Client: Which surface does this minibinder cover? The target is a bacterial inosine/xanthosine triphosphatase: MDIYIASENPAKVAAVKQLFRPEDHYNVIAKPVSSGVSAQPGSEEETLKGAVNRAHTLVHQFGAPVGIGLEGGITELGGVMYLCNWGALAVESGAFFTAGGARIPLPDEVSVLIKKGEELGDVIDQYASRSGVRYREGTVGVLTGGAVTRDDMFAHVVKLLFGQWKRNL

The starting binder is: HDDDDDDSERSSDSQFLLDMAQEYMQQAQEIMERAGGSGLSEKDRRRVRHLMNIAQFFLNLYLQSQQ

Co-folded model of the target and the binder:
Amino acid sequence: MDIYIASENPAKVAAVKQLFRPEDHYNVIAKPVSSGVSAQPGSEEETLKGAVNRAHTLVHQFGAPVGIGLEGGITELGGVMYLCNWGALAVESGAFFTAGGARIPLPDEVSVLIKKGEELGDVIDQYASRSGVRYREGTVGVLTGGAVTRDDMFAHVVKLLFGQWKRNL
Amino acid sequence: HDDDDDDSERSSDSQFLLDMAQEYMQQAQEIMERAGGSGLSEKDRRRVRHLMNIAQFFLNLYLQSQQ
Repeated sequence: MDIYIASENPAKVAAVKQLFRPEDHYNVIAKPVSSGVSAQPGSEEETLKGAVNRAHTLVHQFGAPVGIGLEGGITELGGVMYLCNWGALAVESGAFFTAGGARIPLPDEVSVLIKKGEELGDVIDQYASRSGVRYREGTVGVLTGGAVTRDDMFAHVVKLLFGQWKRNL
Repeated sequence: HDDDDDDSERSSDSQFLLDMAQEYMQQAQEIMERAGGSGLSEKDRRRVRHLMNIAQFFLNLYLQSQQ
């Protein structure tokens, strides 16, 4: 069974391949499609919409039997910025599932620069350099010293989507 | 407007669910209108079904949020 993922991003592709194994007769196909939202979503709603649009486009434009959209973004809770992610799984037969993943607060000095319009990747690289953090791959990796990777964050979301889909088979 | 903040804030928090449902419903309607009286192709029937399922999913979440 072909499983489409709406990105060529290595972390997202790896996350899907971790759950959809060739041993279980899955074939993971990366097919980049537009999210229909900003490149860095600024709310739960915008992040979720991006994931849904990606999953939907795979099914209706590319004939995917199963389409997965994964989206990272920033959200606010009580005035604090959090890194977040969302996913959607769409099945050609009509089944549809969503899941939200981990949330981790951004340091105040990161948040201030993001509010000024600076790009998260650049801000986090600068933060990691100033803080002496060795692990430099992805925001969550920097903030946890590599304890949780970007792959881990997306893999958890994919596991949530997979579990919901399997229960509804 | 000068609505009750608690009711207004809760309504605003869940309103995006209704907006999402309406967006996907409108996309489905657009496909059906484009077909006119000649009926939908099998590809467009699957697209409409998929869009309606997404709309229903968000509508159900919206209704849950109102309880």

Consultant: Its two helices lie over a target helix running through E45 to H60, and reach the neighbouring strands and loop from A90 to T98. Every structure and outcome here is computed, with no measured affinity behind it.

Client: The first variant is F16L, in the binder's first helix, where F16 rests against target E45. Any binding penalty?

Consultant: None is predicted, and no bonus either. Leucine touches target E45 and E46, and a few contacts appear elsewhere, but without a net gain. The starting design remains the parent sequence.

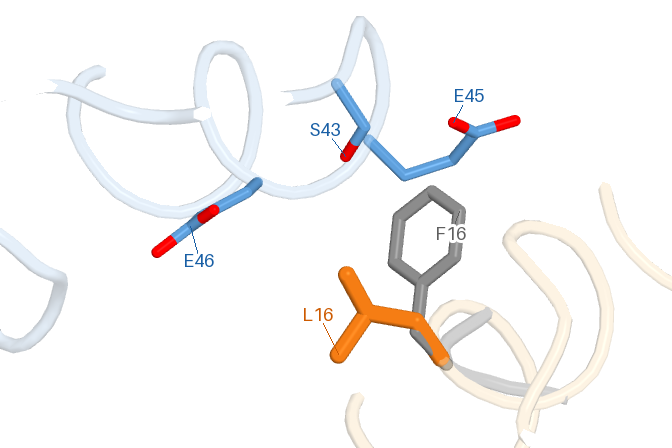
F16L near target S43, E45 and E46, with the old binder overlaid on the new pose, the old side chain gray, the new one orange and target residues blue. Dashes in these pictures mark polar contacts in a single prediction; the text follows the consensus of the predictions, so the two can differ.

Client: How does M20D+N53Y change affinity? Binder M20 leans on target K49, and binder N53, in the second helix, hydrogen-bonds to the backbone of target G94.

Consultant: It probably lowers it, and no reliable pose emerges. Aspartate gives up a long nonpolar side chain, while tyrosine may be too big for that backbone contact. Either could be responsible.

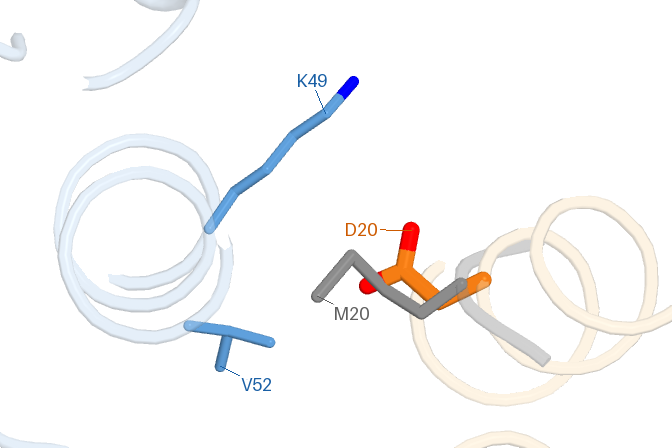
M20D overlaid on the parent's pose, near target K49 and V52.

Client: Is D2F+F16L an upgrade over the parent sequence? Binder D2 sits in the N-terminal loop with no lasting target contact, and F16 touches target E45.

Consultant: No, it's a predicted downgrade, with an uncertain pose. F16L alone looks neutral, which points to D2F or the combination, but the contacts don't say why.

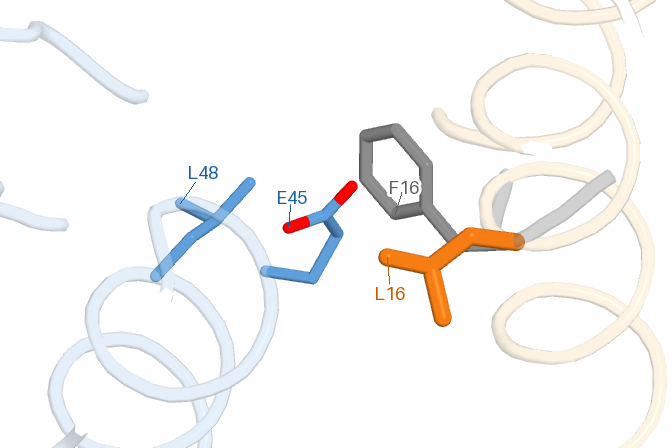
F16L overlaid on the parent's pose, near target E45 and L48.

Client: Would I54W make the binder better? I54, in the second helix, nestles among target V52, H56 and F96.

Consultant: Probably not; it looks worse, and the variant has no dependable placement. Tryptophan's double ring is likely too bulky for the space isoleucine fills.

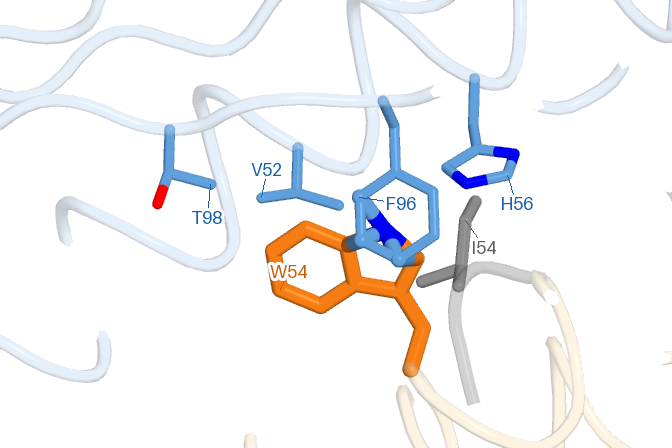
I54W with target V52, H56, F96 and T98.

Client: Does K43A improve complementarity? K43 is in the binder's second helix and has no stable contact with the target.

Consultant: No, predicted binding is about the same, although the pose is uncertain. The lysine seems to contribute little.

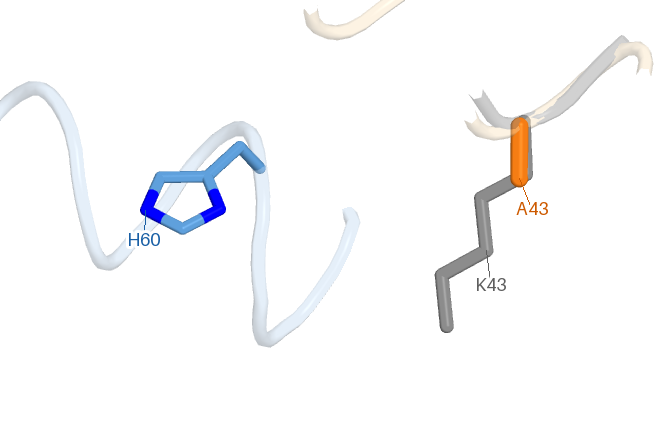
K43A overlaid on the parent's pose, near target H60.

Client: Any binding penalty from K43I, at that same position?

Consultant: None is expected, and no bonus, again with doubt about the pose. A larger nonpolar group apparently offers nothing over alanine.

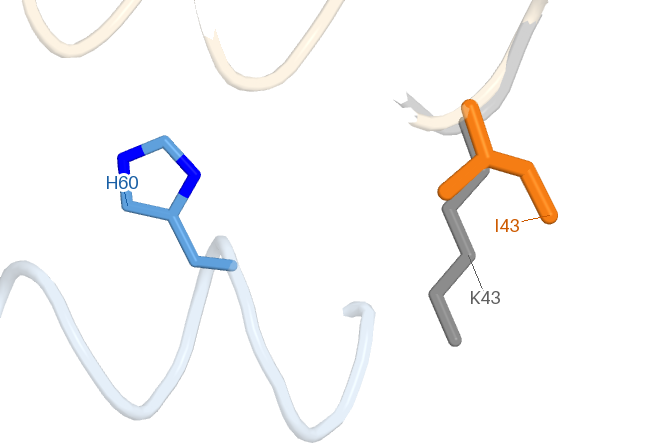
K43I near target H60.

Client: How does R47L change affinity? Binder R47, a turn further along, lies against target H60.

Consultant: It probably leaves it unchanged. Leucine still meets H60, while binder H50 trades target H56 for E92. Arginine's charge therefore seems dispensable here. The parent sequence is still the starting design.

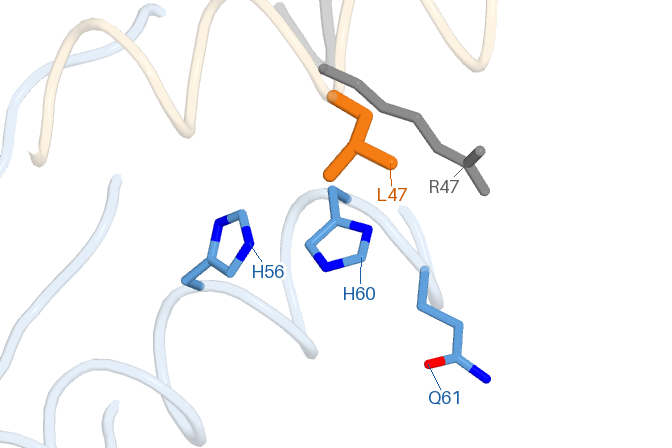
R47L with target H56, H60 and Q61.

Client: Is D2F+H50L an upgrade? Binder D2 has no regular partner, while H50, in the second helix, touches target H56 and V59.

Consultant: Yes, it's a predicted upgrade, and it becomes the parent sequence. L50 keeps both contacts and adds target A90 and G94. The binder shifts, bringing its D13 and L17 against target E45 and its Y24 against target H56. F2 finds no lasting contact. Leucine plausibly suits this largely nonpolar patch better than histidine, but the swaps come together, so neither can take sole credit.

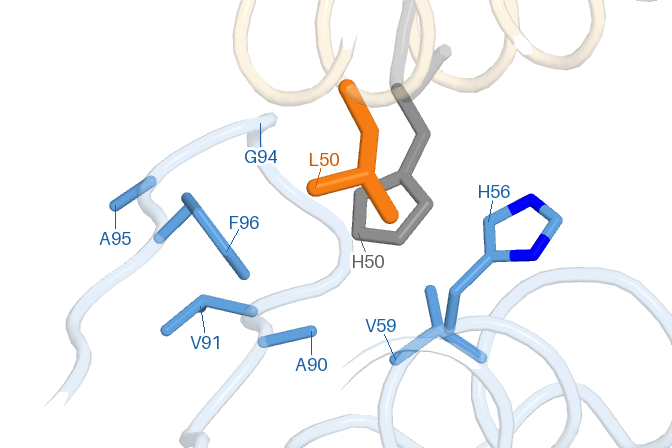
H50L with target H56, V59, A90, G94 and neighbouring residues.

Client: Would F58W make the binder better? F58, later in the second helix, sits on target L48 and V52.

Consultant: Probably, yes, so it carries forward. Tryptophan retains both and also reaches target K49, although binder D13 loses touch with target E45. The broader ring likely covers more nonpolar surface, including the lysine's carbon chain.

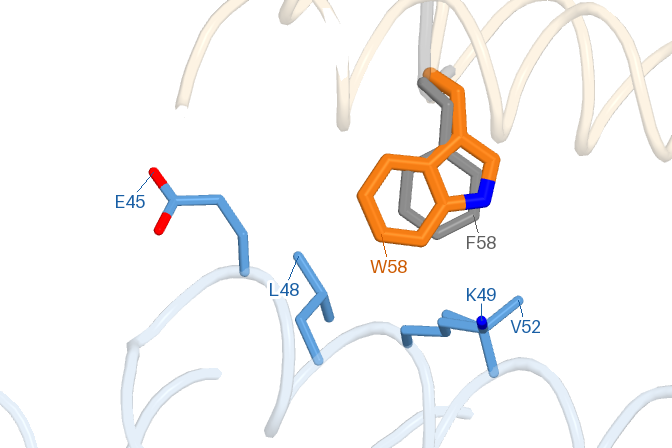
F58W with target E45, L48, K49 and V52.

Client: Does L50Y improve complementarity? In this parent sequence, binder L50 contacts target V59, A90 and G94.

Consultant: No, predicted binding worsens sharply, and no trustworthy pose remains. A long, rigid ring tipped with a hydroxyl probably cannot fit where leucine does.

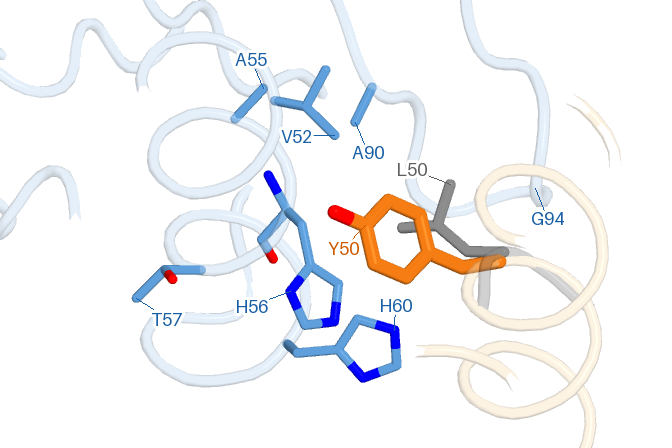
L50Y overlaid on the parent's pose, near target H56, H60, A90 and G94.

Client: Any binding penalty from F16L on the present parent sequence? Binder F16 now touches target E45 and K49.

Consultant: None; it's a predicted bonus, and this becomes the parent sequence. Leucine keeps both and adds target E46, while binder D13 returns to target E45 and hydrogen-bonds to target S43. The same swap looks neutral in the starting design and worse when paired there with D2F. Perhaps the smaller side chain helps only once L50, W58 or both have adjusted how the binder sits.

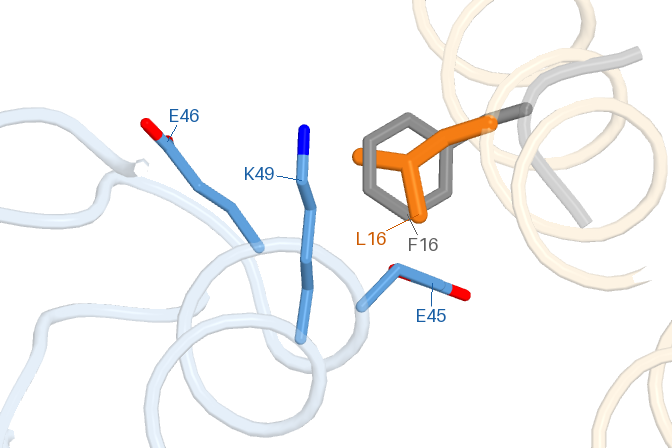
F16L with target E45, E46 and K49.

Client: How does H1S change affinity? H1, at the binder's N-terminus, makes no persistent target contact.

Consultant: It probably leaves it unchanged. Serine makes none either, so this end seems to lie outside the interface.

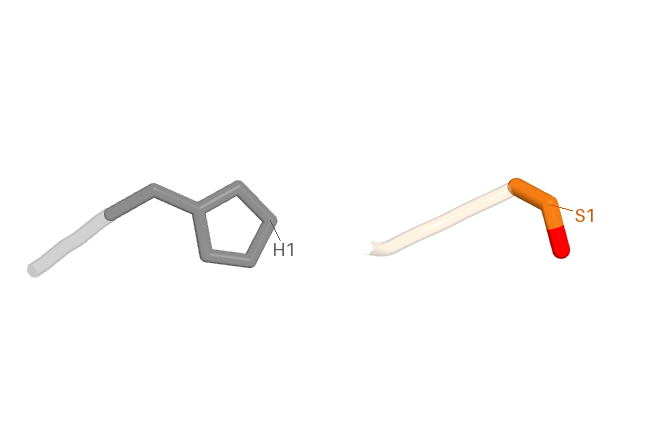
H1S with the old binder overlaid on the new pose and no target residue close enough to draw.

Client: Is H1S+Q15R an upgrade? Binder Q15, in the first helix, lacks a consistent partner, just like H1.

Consultant: No, it's predicted to be a sideways move. Neither new residue engages the target. The hydrogen bond from binder D13 to target S43 disappears without evident cost.

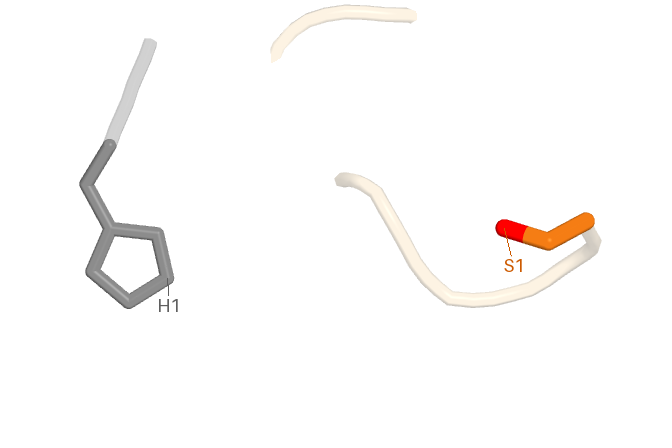
H1S with the old binder overlaid on the new pose, with no target residue near enough to show.

Client: Would I54N make the binder better? Binder I54 now rests on target H56 and F96.

Consultant: Probably not; it looks far worse, with no credible pose. A polar amide is likely a poor substitute for hydrocarbon against those rings. Together with I54W, this suggests that both size and nonpolar character matter here.

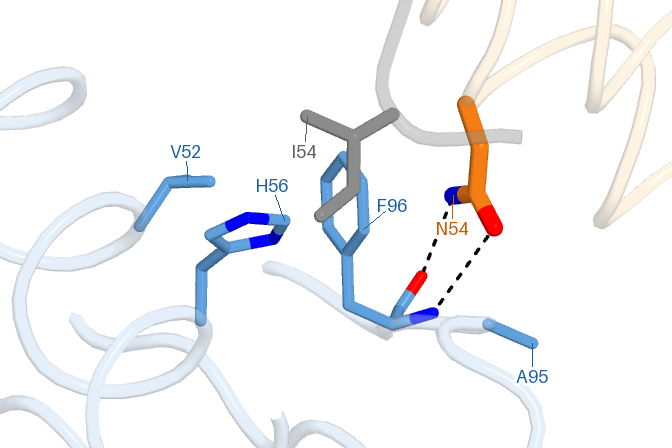
I54N with target V52, H56, A95 and F96.

Client: Does K43R improve complementarity? Binder K43 still has no settled contact.

Consultant: No, computed binding is essentially unchanged. Arginine finds no partner either, consistent with the indifference to alanine and isoleucine.

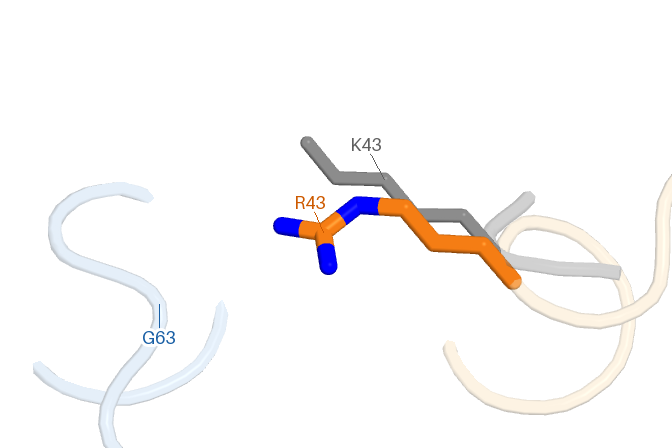
K43R near target G63.

Client: Any binding penalty from E9R+L17F? Both are in the binder's first helix, where E9 has no lasting contact and L17 touches target E45.

Consultant: Yes, a predicted penalty. R9 stays unengaged and F17 still meets E45, but binder L16 loses target E46 and binder D13 loses its bond to target S43. The ring may nudge the helix away, though the charge reversal could also contribute.

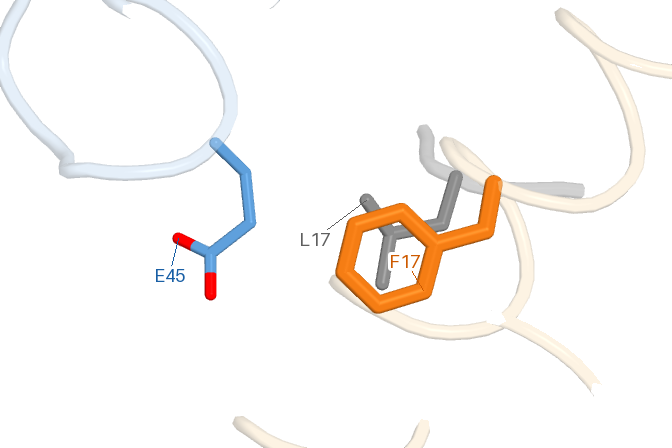
L17F beside target E45.

Client: How does L16K change affinity? Binder L16 lies against target E45, E46 and K49.

Consultant: It probably lowers it. Lysine holds no stable contact, despite the two glutamates nearby. Binder D13 loses its bond to target S43, and new contacts from binder Y24 to target N53 and binder I54 to target V52 don't compensate. Leucine likely works by covering the carbon portions of these charged side chains, whereas lysine may prefer water or be repelled by K49.

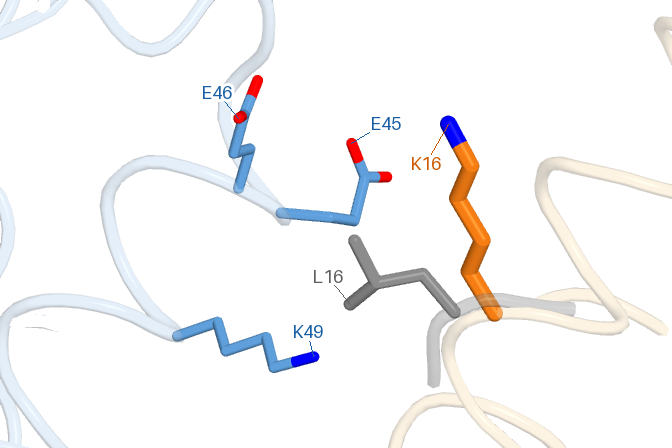
L16K with target E45, E46 and K49.

Client: Which design comes out best overall?

Consultant: The one carrying D2F+F16L+H50L+F58W, predicted to bind far better than the start, with a confidently modelled interface: HFDDDDDSERSSDSQLLLDMAQEYMQQAQEIMERAGGSGLSEKDRRRVRLLMNIAQFWLNLYLQSQQ

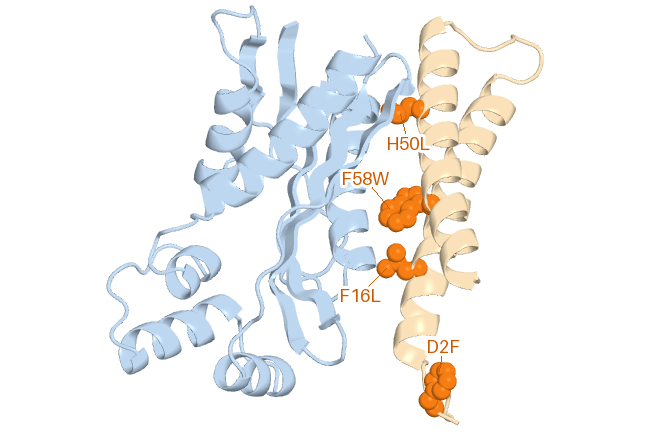
The final complex, with the target pale blue, the binder pale orange and the side chains that differ from the start as orange spheres.

Client: What does this target want from a binder?

Consultant: The predictions favor a well-fitted nonpolar face on the second helix. That means leucine at binder position 50 against target H56, V59, A90 and G94, isoleucine at 54 against target H56 and F96, and tryptophan at 58 over target L48, K49 and V52. Binder F57 extends that face across target L48, F96 and T98, while binder R49 and N53 hydrogen-bond to the backbone of target S93 and G94, though none of these three is tested alone.

On the first helix, with that face in place, they favor leucine at 16 against target E45, E46 and K49, supported by binder L17, M20 and Y24. Binder positions 1, 15 and 43 look tolerant, as does 47 toward leucine, and F2 has no demonstrated benefit of its own.

They argue against tyrosine at 50, tryptophan or asparagine at 54, lysine at 16, and the pairs M20D+N53Y and E9R+L17F. Extra bulk appears useful only where there is room, and a charged target patch does not necessarily call for an opposite charge.